Minibinder designs against a BON domain-containing protein from Mesorhizobium

The binder covered a mostly helical surface of a BON domain-containing protein from an unclassified Mesorhizobium. Aromatic side chains and an isoleucine lay toward one end, leucine and valines toward the other, and arginines and a glutamate along the way. The 63-residue minibinder met this surface with two helices and the loop between them.

Target sequence: MIFSEKPHESVTALEIPQQFESYVAAALMRVQVLFPALKFQQCDNGVTIHGVAIAEEGNLRKALLHAVYREKIYAETLSMRRDLVSTVTAR

Starting binder sequence: MSKKERKEKIKMVENMIEIPKELGEDFLKEVLKIAPGKKEEAKRGVKNIIEKQRKKYLKILNQ

Computed backbone of the complex, before any changes:
């Protein structure tokens, strides 16, 4: 046990454009649900990913980027969404 | 712009264009739970939000 086999992990780095940096933490919370066996860590210019998932890096990158883009758009539309709710609930 | 760079920009724009539609559909469902008698007003409002957001990202394609 003390000298057990090294875990079969790969480390992948994904760069996240700086304009999305502030949305990465929330995006990672969502993506962790989708890939519960992976470990994600935010770093200065993106995300590092640890795990044995030989799941296609392309799918992982797509899911992470989609979640990051979604968080930014959700934040950008907040005031318009609030205004619409006020409009349709006004008496 | 290289072929690789153009493919990456197109993929980014496609995602940023499609995501407002996804969020709009989800948001419309939430609004209709709150104000079920305002369906047409809610649909127009959500459509306007989607269009404004999509135009923002279409402009990025030309920069």
């Amino acid at each position: 046990m003390i000298f057990s086999e090294k875990p079969h992990e790969s480390v992948t780095a994904l760069e996240i454009p700086q304009q999305f940096e502030s949305y990465v933490a929330a995006a990672l919370m969502r993506v962790q649900v989708l890939f519960p066996a992976l470990k994600f860590q935010q770093c200065d210019n993106g995300v590092t990913i640890h795990g044995v998932a030989i799941a296609e890096e392309g799918n992982l990158r797509k899911a992470l980027l989609h979640a990051v883009y979604r968080e930014k758009i959700y934040a950008e539309t907040l005031s318009m969404r609030r205004d619409l709710v006020s409009t349709v609930t006004a008496r | 712009m290289s072929k690789k760079e153009r493919k990456e920009k197109i993929k980014m724009v496609e995602n940023m264009i499609e995501i407002p539609k996804e969020l709009g559909e989800d948001f419309l469902k939430e609004v209709l739970k709150i104000a079920p008698g305002k369906k047409e007003e809610a649909k127009r409002g959500v459509k306007n939000i989607i269009e404004k957001q999509r135009k923002k990202y279409l402009k990025i394609l030309n920069q």

All structures and changes in binding came from prediction, not measurement. Each candidate was made by applying replacements to the best design so far.

Candidate 1, E22Q+Q53A, was predicted to weaken binding. In binder helix 1, E22 had made a hydrogen bond to target H66 and a salt bridge to R70, whereas glutamine only grazed R70. In helix 2, alanine gave up the hydrogen bond to target E76 and most of the packing against I73 and T77. Binder M12 and M16 also lost packing. Neither replacement was kept.

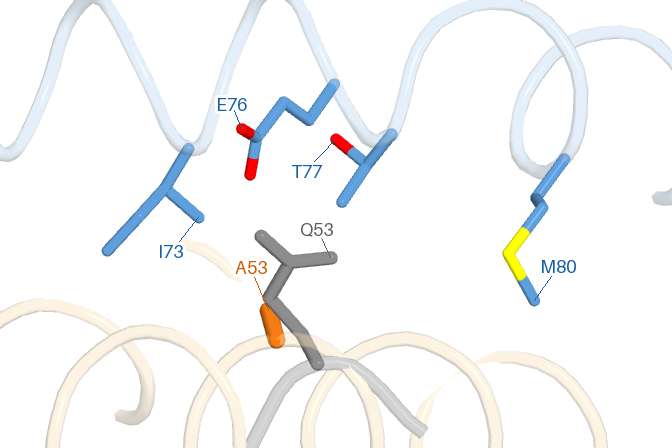
Q53A near target I73, E76, T77 and M80, with the old side chain gray, the new one orange and target residues blue. These views use one predicted model apiece and draw its polar contacts as dashes; the discussion ignores those that don't recur across predictions.

Candidate 2, I19S+Q53E, underperformed the starting design in silico and was dropped. Binder I19 had rested against target H66, Y69, R70 and I73, a patch that the small, polar serine scarcely reached. Binder E53 still lay against target I73 and T77 but brought a negative charge close to E76. Lost packing, repulsion or both could have been responsible.

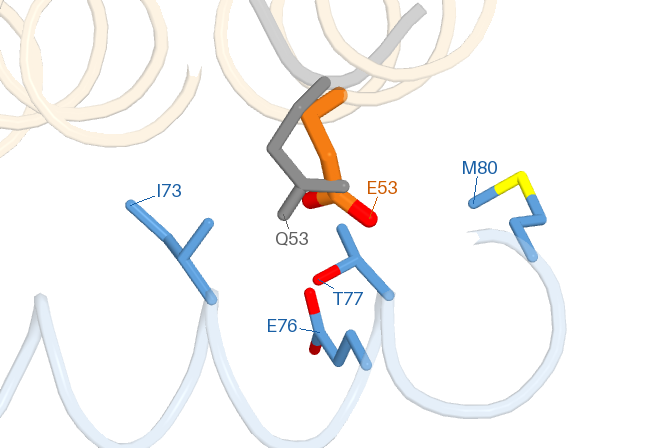
Q53E beside target I73, E76, T77 and M80.

Candidate 3, D26E+E41I, was expected to be a stronger binder. The longer acid at binder position 26 retained the salt bridge to target R70. In helix 2, E41 had leaned on target V88, while isoleucine only brushed L84, T87 and V88. Binder V31 gained contact with target V88. Removing a charge beside this nonpolar patch may have helped, although neither replacement was tried alone. This became the best design so far.

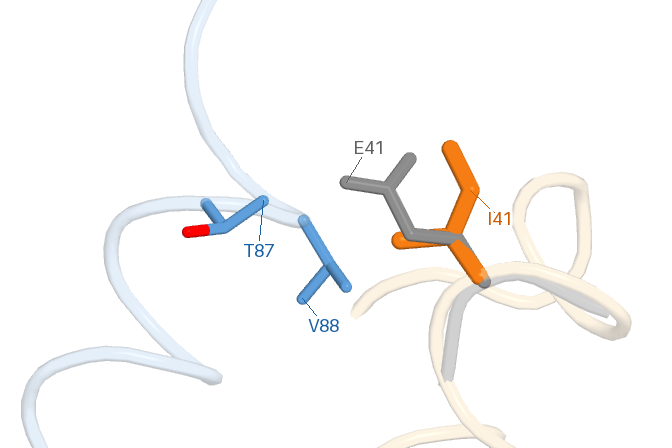
E41I beside target T87 and V88.

Candidate 4, E22K+E26D, left predicted binding about the same and was not adopted. The hydrogen bond from binder position 22 to target H66 disappeared, as did the salt bridge from position 26 to target R70, and binder F27 and Q53 lost some packing. The contacts did not explain why these losses were tolerated.

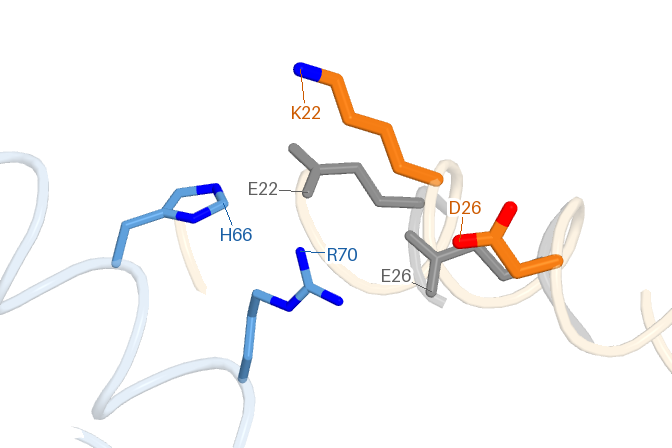
E22K+E26D with target H66 and R70.

Candidate 5, V31L+Q53K, outperformed the best design so far in silico and took its place. Leucine in helix 1 lay against target L84 and V85, where valine had met V88. Binder K53 turned the hydrogen bond to target E76 into a salt bridge and ran alongside T77 and M80. Elsewhere, binder I34 and Y57 gained packing on target T89 and I73 respectively, while binder K56 and Y57 lost their bonds to target E76. Charge pairing and a better nonpolar fit were both plausible contributors.

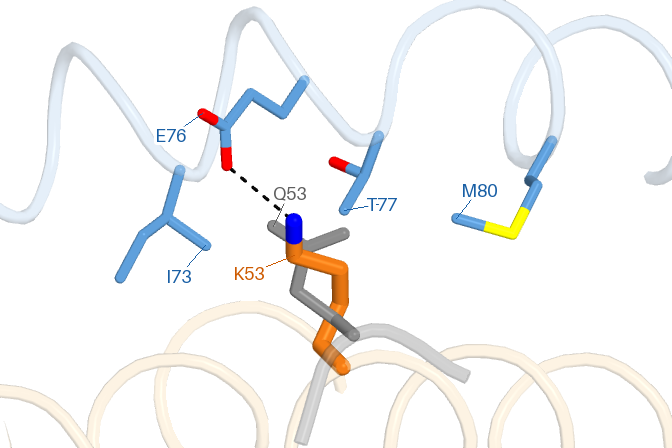
Q53K among target I73, E76, T77 and M80.

Candidate 6, M12Y+N15Y, was expected to be a far weaker binder and was discarded. In helix 1, M12 had contacted target F20 and Y69, and binder N15 had also touched that tyrosine. The variant could not be placed reliably on the target, so its contacts were unknown. Two bulky rings may have crowded this end of the interface.

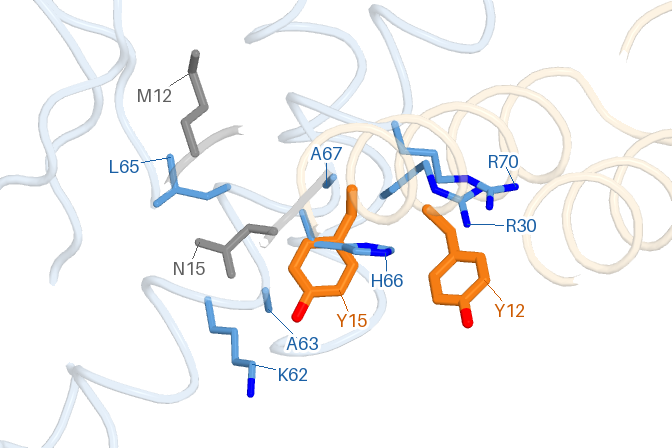
M12Y+N15Y laid onto the earlier design's pose, near target K62, L65, H66 and R70.

With candidate 7, K38F+V46L, binding was predicted to weaken sharply. K38 in the binder loop had rested on target V88, and V46 in binder helix 2 had just reached target L84. No dependable binding arrangement emerged afterward. The new side chains might have disturbed the interface or the binder's own fold, and neither was retained.

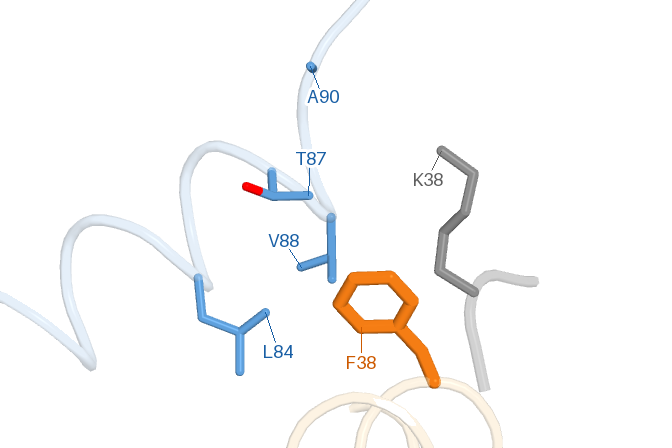
K38F laid onto the earlier design's pose, near target L84, T87, V88 and A90.

Candidate 8, N15D+P20S, was predicted to strengthen binding and became the best design so far. Aspartate stayed against target Y69, and serine touched target I73 less than proline had. Farther away, binder K53 added packing on target E76, and binder K56 and Y57 regained their salt bridge and hydrogen bond to it. Proline cannot donate a backbone hydrogen bond, so its removal may have relaxed helix 1, but the two replacements were not separated.

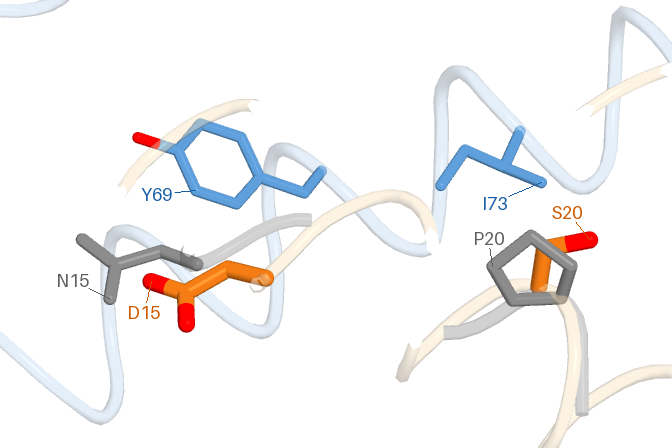
N15D+P20S beside target Y69 and I73.

Candidate 9, K38L+I49M, was expected neither to help nor to hurt. Leucine in the loop met target V88 as lysine had, and methionine in helix 2 covered target T77, M80 and R81 as isoleucine had. An aliphatic chain seemed sufficient at both sites. The best design so far stood.

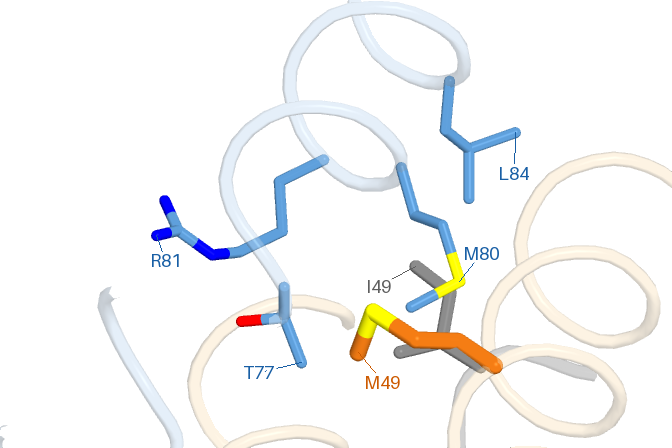
I49M with target T77, M80, R81 and L84.

Candidate 10, F27Y+L31Y, performed about as well in silico as the best design so far and was set aside. Binder F27 had covered target R81, L84 and V85; tyrosine instead met Y74, T77 and R81, with a hydrogen bond to T77. Binder Y31 preserved the packing on target L84 and V85 and bonded to the backbone of R81. The new hydrogen bonds may only have repaid the cost of taking polar groups out of water.

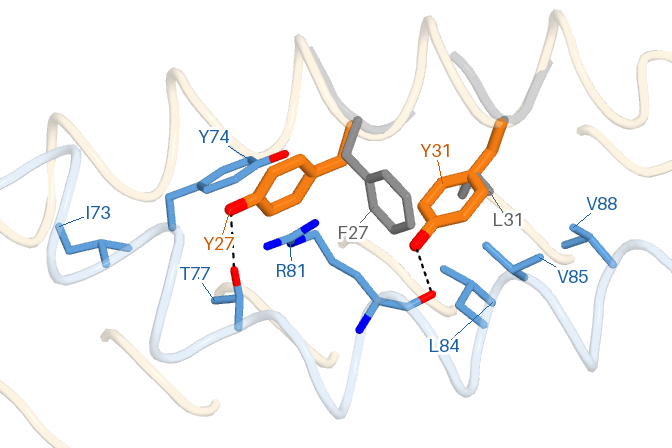
F27Y+L31Y with target Y74, T77, R81, L84 and V85.

For candidate 11, E26D+L31V, predicted binding was essentially unchanged. The shorter acid lost its salt bridge to target R70, and valine contacted target V88 in place of L84 and V85. Both replacements restored starting residues, suggesting that binder E26 and L31 were not essential in this setting, though both stayed in the design carried forward.

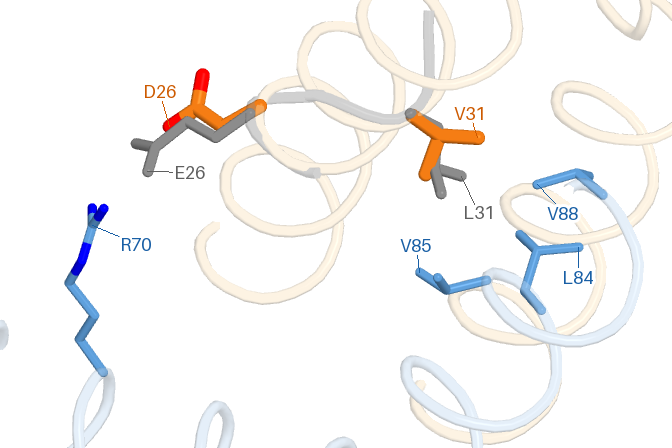
E26D+L31V near target R70, L84, V85 and V88.

Candidate 12, M12W+K52M, was expected to hurt binding and was not kept. Tryptophan contacted target F20 and Y69 just as binder M12 had, and position 52 in helix 2 remained against target M80. Binder S20 even gained packing on target I73, so the contacts offered no explanation for the decline.

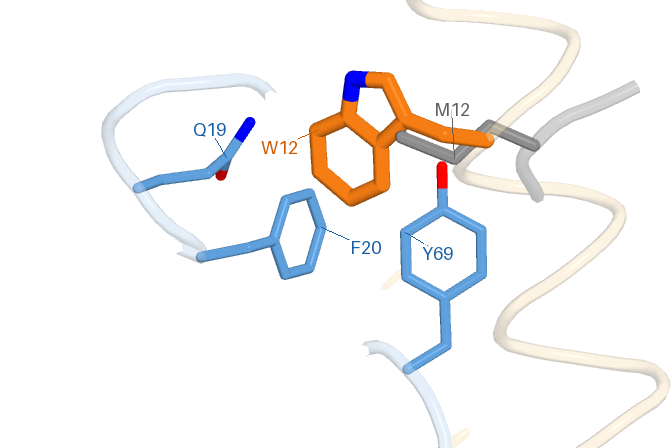
M12W beside target Q19, F20 and Y69.

Candidate 13, M12S+D15L, underperformed in silico and was dropped. Serine kept contact with target Y69 and added a hydrogen bond to it but no longer reached F20. Leucine touched target L65 as well as Y69. Losing methionine's fit against the aromatic pair may have outweighed these gains, although the loss of binder D15 could also have mattered.

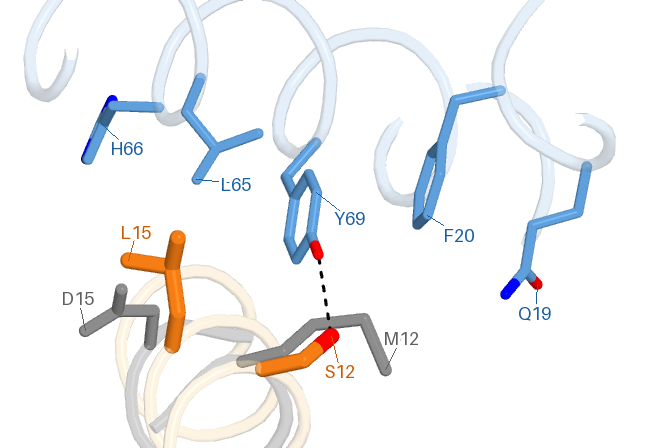
M12S+D15L with target Q19, F20, L65, H66 and Y69.

Candidate 14, I34W+K56H, made no clear difference to predicted binding. Late in helix 1, I34 had skimmed target V85 and T89, and tryptophan settled more fully on V85. Histidine, usually uncharged, lost the salt bridge from binder position 56 to target E76. These effects may have cancelled or both been small, and neither replacement was carried forward.

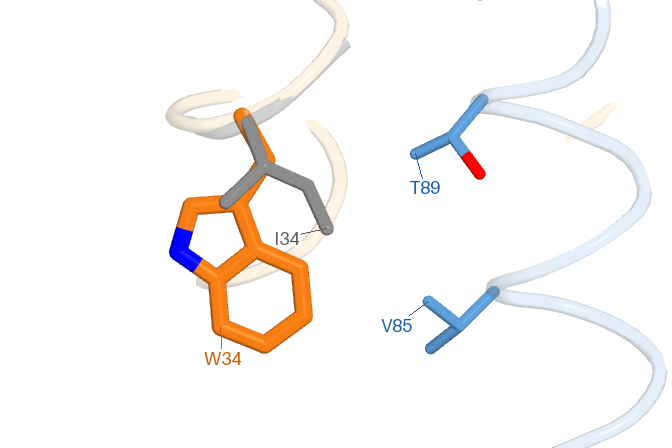
I34W near target V85 and T89.

Candidate 15, E22A+I41M, roughly matched the best design so far in silico and did not displace it. Alanine lost the hydrogen bond to target H66, but binder D15 formed one instead, possibly compensating. Methionine lay against target T87 and V88 more fully than isoleucine had, with no net benefit for the pair.

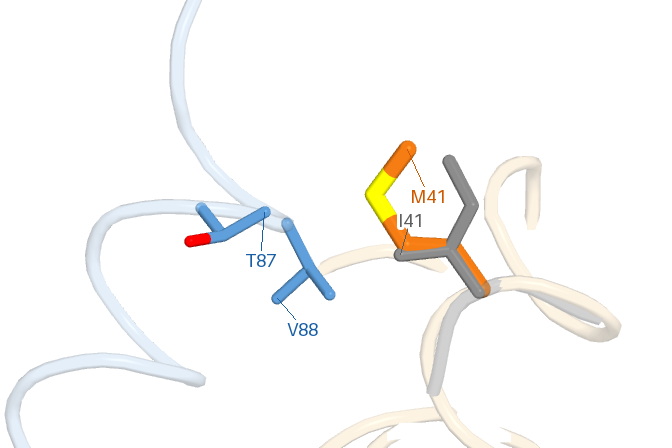
I41M beside target T87 and V88.

Candidate 16, E22A+L31K, was predicted to weaken binding greatly and was discarded. Binder E22 had bonded to target H66, and binder L31 had covered target L84 and V85; the variant's placement was too uncertain to assign contacts. Since E22A had been tolerated in candidate 15, the likelier cause was a charged lysine facing that nonpolar patch.

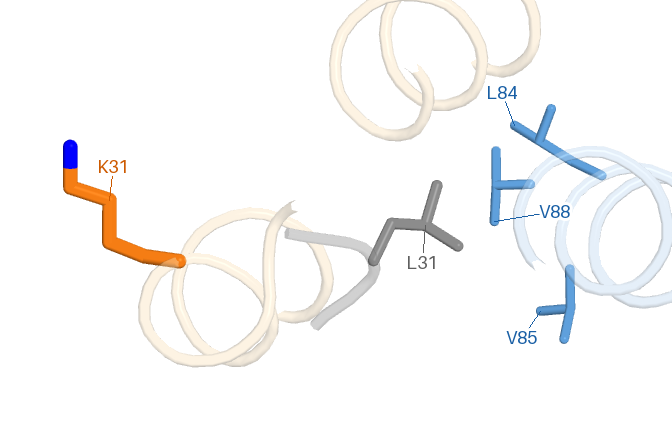
L31K laid onto the earlier design's pose, near target L84, V85 and V88.

Candidate 17, I34H+K52F, was expected to be neither a stronger nor a weaker binder and was not adopted. Histidine gave up isoleucine's light contact with target V85 and T89, while phenylalanine took over lysine's packing on target M80. Both binder positions appeared fairly permissive.

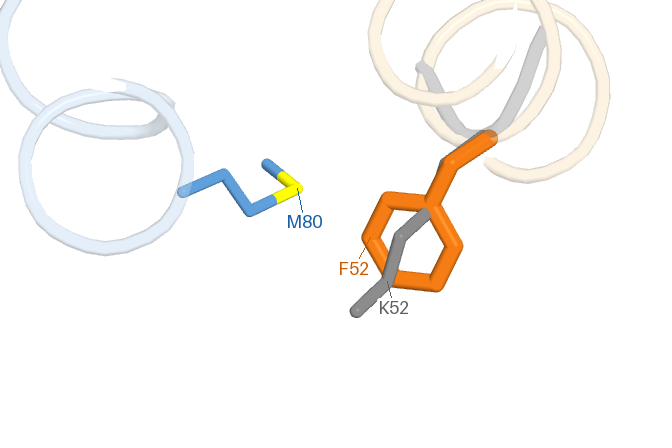
K52F beside target M80.

The best design overall was candidate 8, which carried N15D+P20S+D26E+V31L+E41I+Q53K. It far outperformed the starting design in silico, and its interface was predicted with confidence.

Final binder sequence: MSKKERKEKIKMVEDMIEISKELGEEFLKELLKIAPGKKEIAKRGVKNIIEKKRKKYLKILNQ

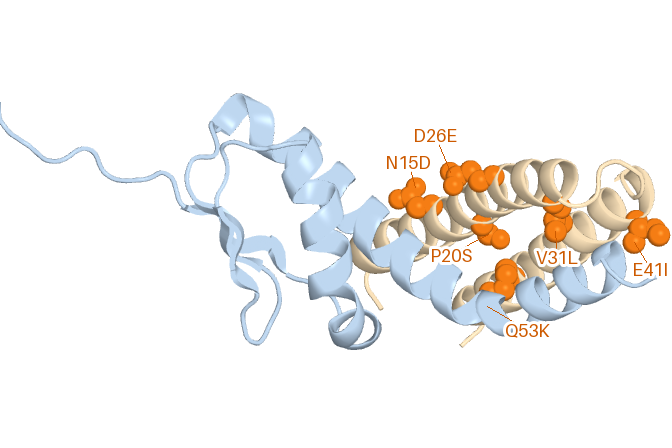
The final complex, with the target pale blue, the binder pale orange and side chains that differ from the start as orange spheres.

Taken together, the predictions favored a hydrophobic binder face running along the target's helical surface. Binder M12 and M16 covered target F20 and Y69, while binder I19 and L23 met target I73 and its neighbors. Farther along, binder I49 lay against target T77, M80 and R81, binder F27 and L31 covered target L84 and V85, and loop residues A35 and K38 met target V88. Binder position 31 accepted valine, leucine or tyrosine, suggesting that an uncharged side chain mattered more there than exact size.

Among polar contacts, the predictions favored positive charges and hydrogen bond donors around target E76, supplied by binder K53, K56 and Y57. The bonds from binder E22 and E26 to target H66 and R70 seemed more dispensable. A nonpolar residue at binder position 41, and aspartate at 15 together with serine at 20, also accompanied predicted gains.

The binder changes to avoid, on these predictions, were replacing M12, shrinking I19 to serine, putting lysine at 31, putting alanine or glutamate at 53, and combining K38F with V46L. Each of these lessons was inferred from paired replacements, and extra contacts alone did not reliably strengthen predicted binding.